# A nanobody against Vibrio pseudouridine synthase

Target, pseudouridine synthase from Vibrio (possibly a single domain): MKLLLVELKELLKKHALWQTQEPTASAMSSQQPFSVDTLEPHEWLQWVFIQRIESMIKMGQPLPKGFEITPYFEEVWKLRPEYQEIILVLKKLDDNAK

Starting nanobody, numbered sequentially rather than by an antibody scheme: QVQLQESGGGLVQPGGSLRLSCAASGFTFSLSAMYWVRQAPEKGLEWVSTIESFLGTTYYADSVKGRFTVSRDNAKNTLYLQMNSLKPEDAAQYYCAKGTLRGRRFVLDYRGQGTQVTVSS

Backbone model:
Amino acid sequence: MKLLLVELKELLKKHALWQTQEPTASAMSSQQPFSVDTLEPHEWLQWVFIQRIESMIKMGQPLPKGFEITPYFEEVWKLRPEYQEIILVLKKLDDNAK
Amino acid sequence: QVQLQESGGGLVQPGGSLRLSCAASGFTFSLSAMYWVRQAPEKGLEWVSTIESFLGTTYYADSVKGRFTVSRDNAKNTLYLQMNSLKPEDAAQYYCAKGTLRGRRFVLDYRGQGTQVTVSS
Repeated sequence: MKLLLVELKELLKKHALWQTQEPTASAMSSQQPFSVDTLEPHEWLQWVFIQRIESMIKMGQPLPKGFEITPYFEEVWKLRPEYQEIILVLKKLDDNAK
Repeated sequence: QVQLQESGGGLVQPGGSLRLSCAASGFTFSLSAMYWVRQAPEKGLEWVSTIESFLGTTYYADSVKGRFTVSRDNAKNTLYLQMNSLKPEDAAQYYCAKGTLRGRRFVLDYRGQGTQVTVSS
């Protein structure tokens, strides 16, 4: 899990998708899966997915299992072949969560 | 073939409790966001609750927050809705739904018969 998160962050930075300013409180308060109505896909990865898992690791909480996030990114990035290497890491994260 | 079968409805007095179940098949339940919606006679569908697959985060309509609890058992492919402190305005046909991603939107697939909840004094 931790090594895959490092790889994911590095790829987000490589593709200029890593941000330094958190989205607005309104955008972070979505009640939709993946915050599809308020966040871009890479914003959800950085500010929701990665942040949540790293917080759980820091607090010694059990890591999440039984999730699958790759299908969302395959759909929203289907016209972005340059992001395929990110999708491959997401597949590894999904497999690790099984 | 998505299949959803709701059960557990019935007649209760105001303040009473019911637990609804939704048996799911024909898709990978553990990887799907699941929803509860309801419909009172001659009214449109009202969203009640969502439980997403990532972290199992739950969301509730303001009208039910604090009284209803959605949960899932992925080993049994079953979605639950615990309804406490029921009010007459909660009376409706309740349906479970599977979210399907279409572009940047989730479209709800609700195909069951639903289960009737009736609240009467």

Every structure and every rise or fall in binding here is a computational prediction, unconfirmed by experiment.

## CDR1 and its neighboring loops

The first design makes the swap T28->I in the binder's CDR1, and computed binding goes down. T28 has no consistent contact with the target, and the variant cannot be placed reliably, so contacts do not explain the drop. The starting nanobody remains the current lead.

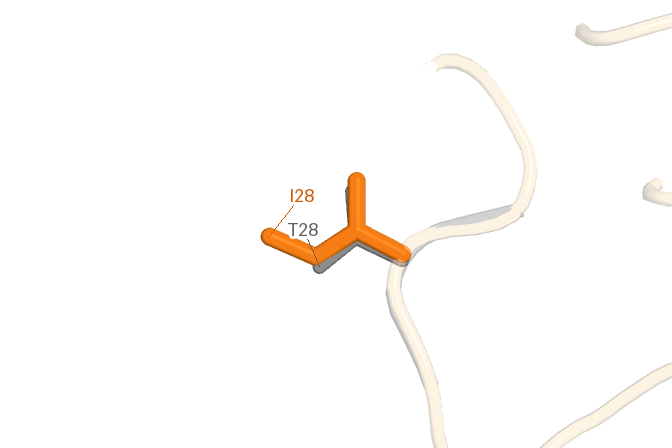
T28->I overlaid on the earlier pose, with the old side chain gray and the new one orange; target residues, blue in close-ups, are too distant to appear. These views use one predicted model apiece and draw its polar contacts as dashes; a bond that most other predictions lack is treated as absent in the text.

With L31->I + S53->T + F106->L, one swap per CDR, computed binding also falls. In the current lead, L31 rests on target E68, S53 grazes target G66, and F106 lies against target P33, F34 and V36. The swaps are conservative but all alter side-chain shape; the new pose is uncertain, and none can be blamed individually.

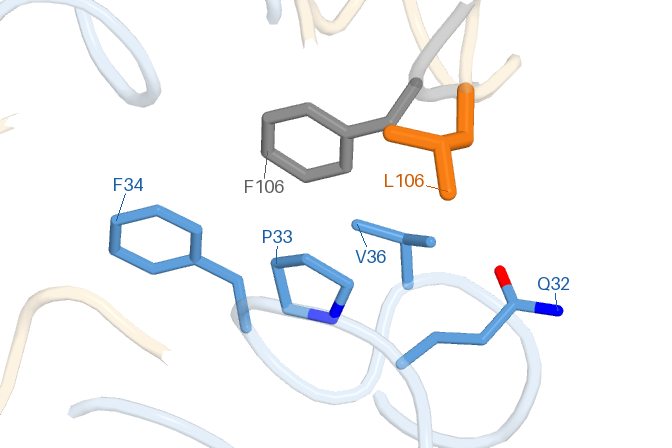
F106->L beside target Q32, P33, F34 and V36.

Combining T28->I + L31->S + G99->A sends computed binding up. I28 now brushes target E68 and P71, S31 sits against both, and CDR3 position 99 still makes no steady contact. Binder S30 gains a hydrogen bond to target E68, framework N74 gains one to the backbone of target G66, and F106 reaches target Y72, while the G103 backbone loses its bond to target E75.

Perhaps the smaller serine lets CDR1 settle closer, but the credit cannot be divided, and T28->I alone was unfavorable. All three swaps carry forward in the current lead.

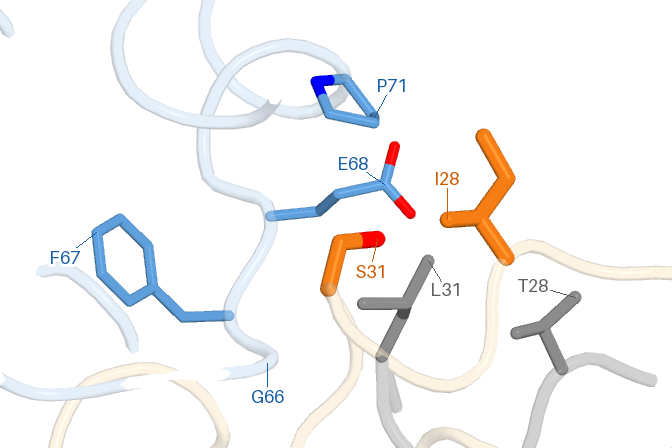
L31->S and T28->I with target G66, F67, E68 and P71.

## CDR2 at the target surface

L55->F lowers computed binding. The binder's leucine lies against target R52 and P64, whose hydrocarbon portions suit an aliphatic partner. A rigid ring may fit there less easily, though no dependable pose shows this.

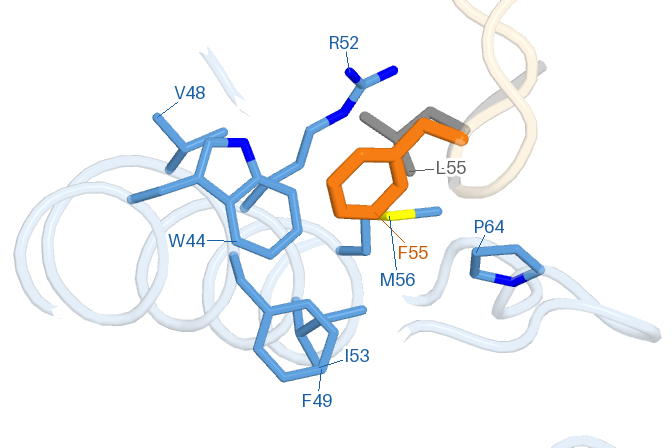
L55->F among target W44, V48, F49, R52, I53, M56 and P64.

Computed binding also goes down with S53->D. The binder's serine only skims target F67, and the aspartate's position is unresolved. One possibility is that a negative charge is unwelcome so near target E68.

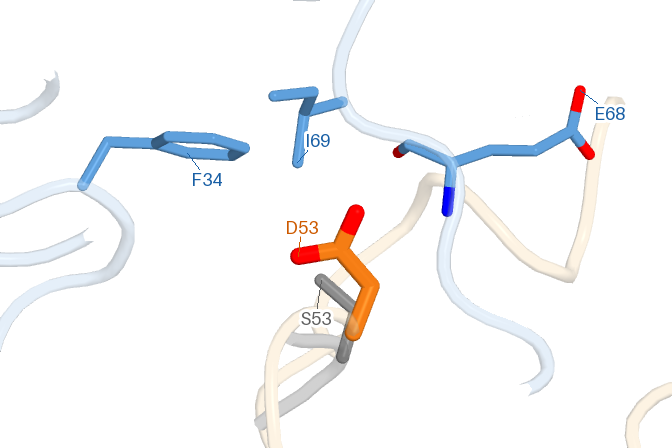
S53->D near target F34, E68 and I69.

## CDR3 and combinations across the loops

The next design, F106->I, reduces computed binding. The binder's phenylalanine touches target P33, F34, V36 and Y72, while its backbone hydrogen-bonds to target Q32. The variant has no trustworthy pose, but a shorter, branched side chain would plausibly cover this hydrophobic patch less well than a flat ring.

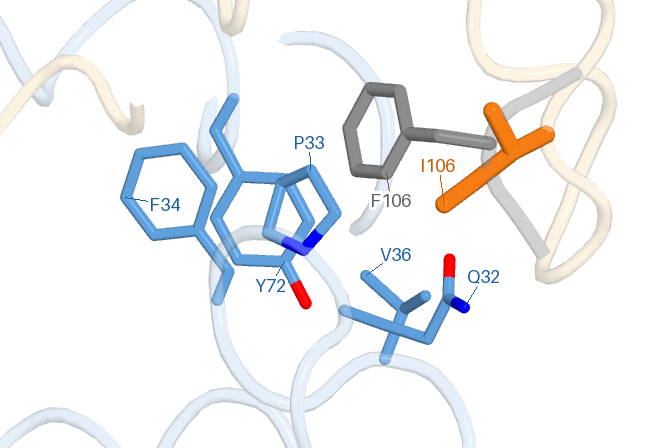
F106->I with target Q32, P33, F34, V36 and Y72.

For S30->N + R105->S + F106->I, computed binding drops steeply. In the current lead, S30 holds target E68 through backbone and side-chain hydrogen bonds, whereas R105 only brushes target Q32, V36 and D37. The new contacts are unknown. Since the loss exceeds that of F106->I alone, one or both added swaps probably contribute.

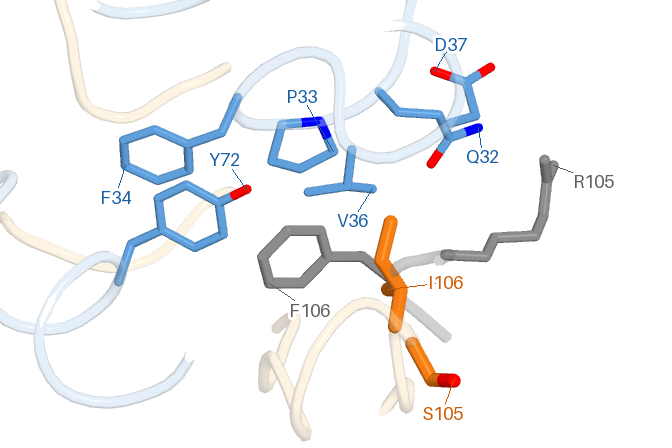
F106->I and R105->S with target Q32, P33, F34, V36, D37 and Y72.

S30->K + R104->V + R105->S likewise takes computed binding far down. Binder R104 forms a salt bridge with target E40 and a hydrogen bond to the backbone of target V36. A valine side chain can make neither, and lysine may be too long to mimic S30 at target E68. With the complex unresolved, these remain candidate causes.

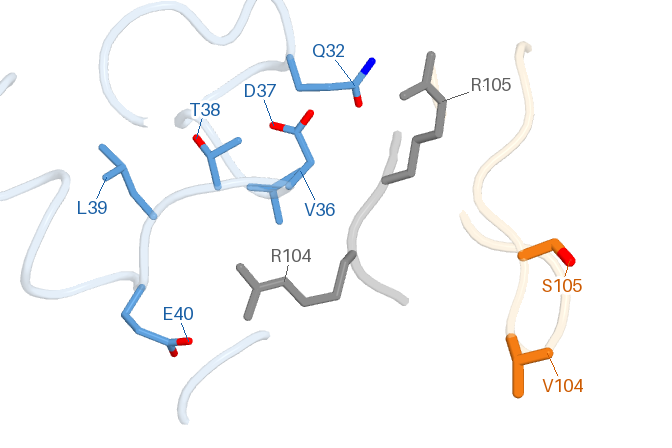
R104->V and R105->S overlaid on the earlier pose, beside target Q32 and V36 through E40.

In CDR1 and CDR2, S30->Y + F54->V + L55->Q brings a large fall in computed binding. Binder F54 nestles among target W44, F49, I53 and F67, a mostly aromatic cluster that valine would probably underfill. Meanwhile, glutamine makes position 55 polar, and tyrosine adds bulk beside target E68. No reliable pose emerges, and the effects cannot be separated.

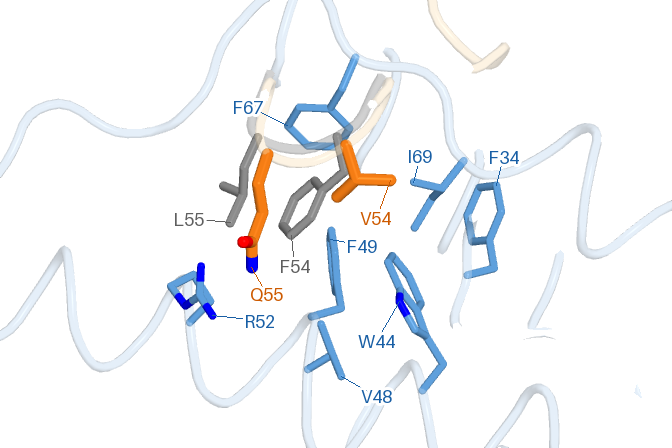
F54->V and L55->Q overlaid on the earlier pose, with target residues including W44, F49, R52 and F67.

Computed binding goes down sharply with S31->L + L55->F + F106->I. This joins two individually unfavorable swaps and restores leucine where the binder's serine meets target E68 and P71. The costs may accumulate across the loops, although the variant's placement is uncertain.

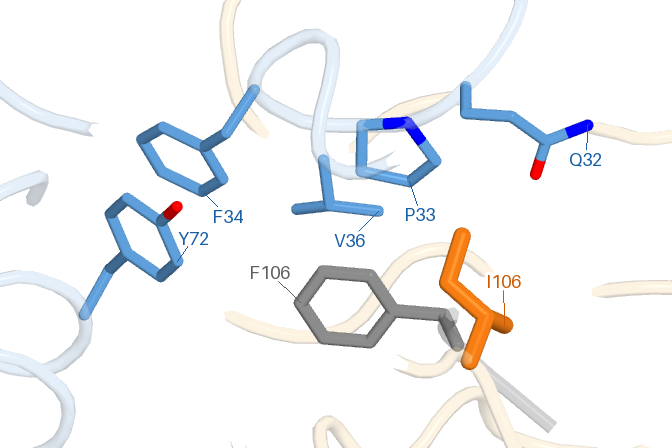
F106->I from the triple swap, with target Q32, P33, F34, V36 and Y72.

## CDR3 side chains, singly

On its own, F106->Q cuts computed binding heavily. The glutamine cannot be located with confidence, but it offers a polar amide to the patch around target F34 and V36. That it fares worse than isoleucine suggests hydrophobicity matters here as well as shape.

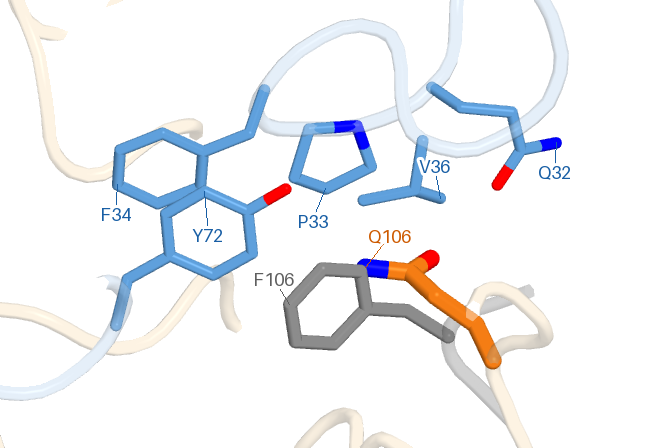
F106->Q beside target Q32, P33, F34, V36 and Y72.

F106->R also produces a large drop in computed binding. Arginine has size and a flat end group, but burying its charge where the ring met target P33, F34, V36 and Y72 would be costly. Although no firm pose confirms it, bulk alone seems insufficient.

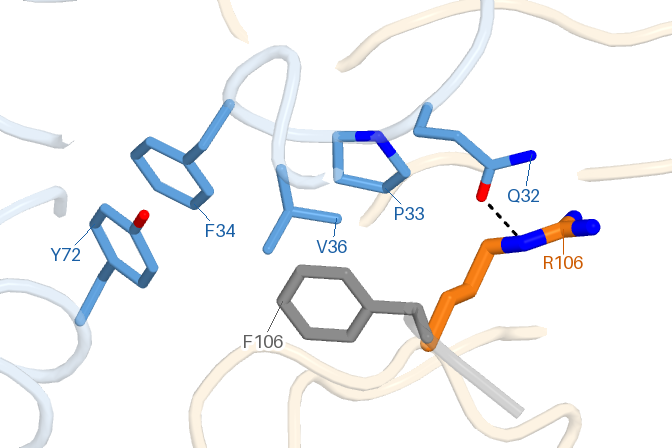
F106->R beside target Q32, P33, F34, V36 and Y72.

With R104->M, computed binding goes down. Methionine only grazes target V36 and D37, giving up the salt bridge to target E40 and the hydrogen bond to the V36 backbone. Because it keeps much of arginine's length, the charged, hydrogen-bonding tip is probably what counts.

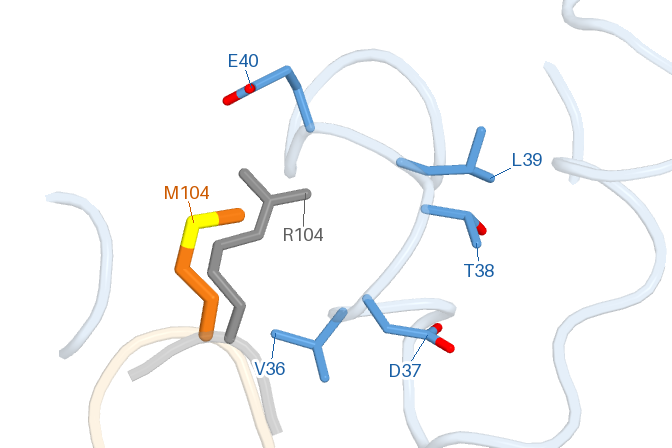
R104->M along target V36, D37, T38, L39 and E40.

## The target loop from G66 to E68

Back in CDR2, S53->L decreases computed binding. Serine's faint contact with target F67 explains little, and the variant's pose is unclear. Since both an acidic and a hydrophobic replacement lose ground, limited room may be a better explanation than charge.

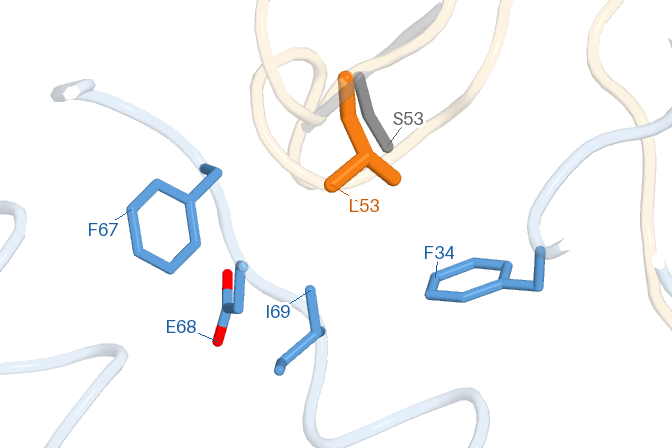
S53->L near target F34, F67, E68 and I69.

S30->H leaves computed binding about level. Histidine merely skims target G66 and E68, without serine's hydrogen bonds. Binder N74 also loses its bond to target G66 and F106 its contact with target Y72, while binder Y35 comes to rest on target P33. That gain may compensate, but the contacts do not fully explain the tie. The current lead keeps S30.

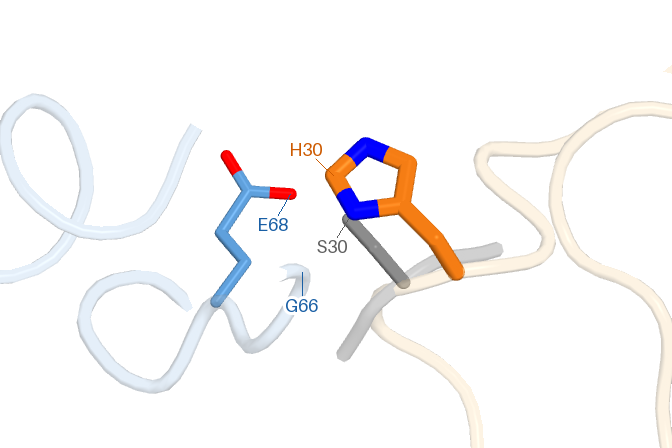
S30->H with target G66 and E68.

## The margins of the interface

The CDR2 swap E52->N raises computed binding and joins the current lead. Glutamate lightly touches target Q31 and Q32; asparagine touches Q31 and P33 just as lightly, and binder L101 loses its contact with target Y72. No new bond accounts for the rise. Removing a negative charge may ease burial against a site that includes target D37, E40 and E68.

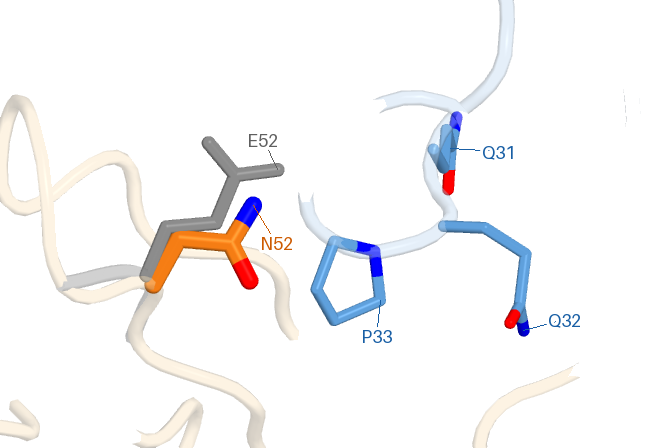
E52->N beside target Q31, Q32 and P33.

With L108->P in CDR3, computed binding goes up again, and the swap is kept. Neither residue makes a steady target contact, so any explanation is indirect. Proline restricts the backbone and might help hold binder R104 and F106 in position.

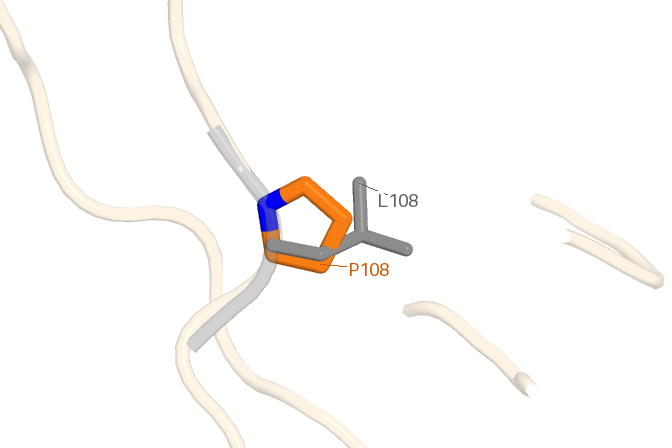
L108->P, with no target residue near enough to draw.

## What this target wants from a binder

The best design carries T28->I + L31->S + E52->N + G99->A + L108->P. Its computed binding is far above the starting nanobody's, and its interface is predicted with moderate confidence.

Final sequence: QVQLQESGGGLVQPGGSLRLSCAASGFIFSSSAMYWVRQAPEKGLEWVSTINSFLGTTYYADSVKGRFTVSRDNAKNTLYLQMNSLKPEDAAQYYCAKATLRGRRFVPDYRGQGTQVTVSS

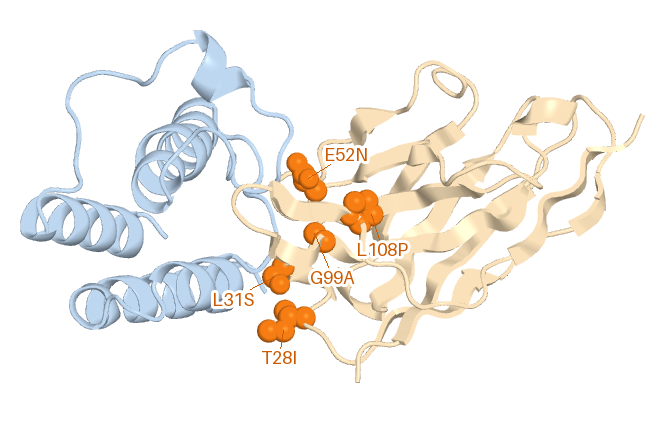
The final complex, with the target pale blue, the binder pale orange and side chains changed from the start as orange spheres.

The predictions favor an aromatic anchor on each of two hydrophobic patches. Binder F106 covers target P33, F34, V36 and Y72 and outperforms every single replacement tried. Binder F54 fills the cluster around target W44, F49, I53 and F67, though it is never tested alone. Beside it, leucine at 55 is preferred to phenylalanine against target R52.

Around these anchors, they favor arginine at binder position 104, pairing with target E40. Binder S30 and framework N74 hydrogen-bond to target E68 and G66, respectively, although histidine is tolerated at 30. Binder I28 and S31 lie against target E68 and P71, and are supported only as a set with A99. At the binder's margins, neutral asparagine at 52 and proline at 108 each improve predicted binding with little or no direct contact.

The predictions argue against enlarging binder S53, removing the charged tip of R104, or replacing the F106 ring, especially with a polar or charged side chain.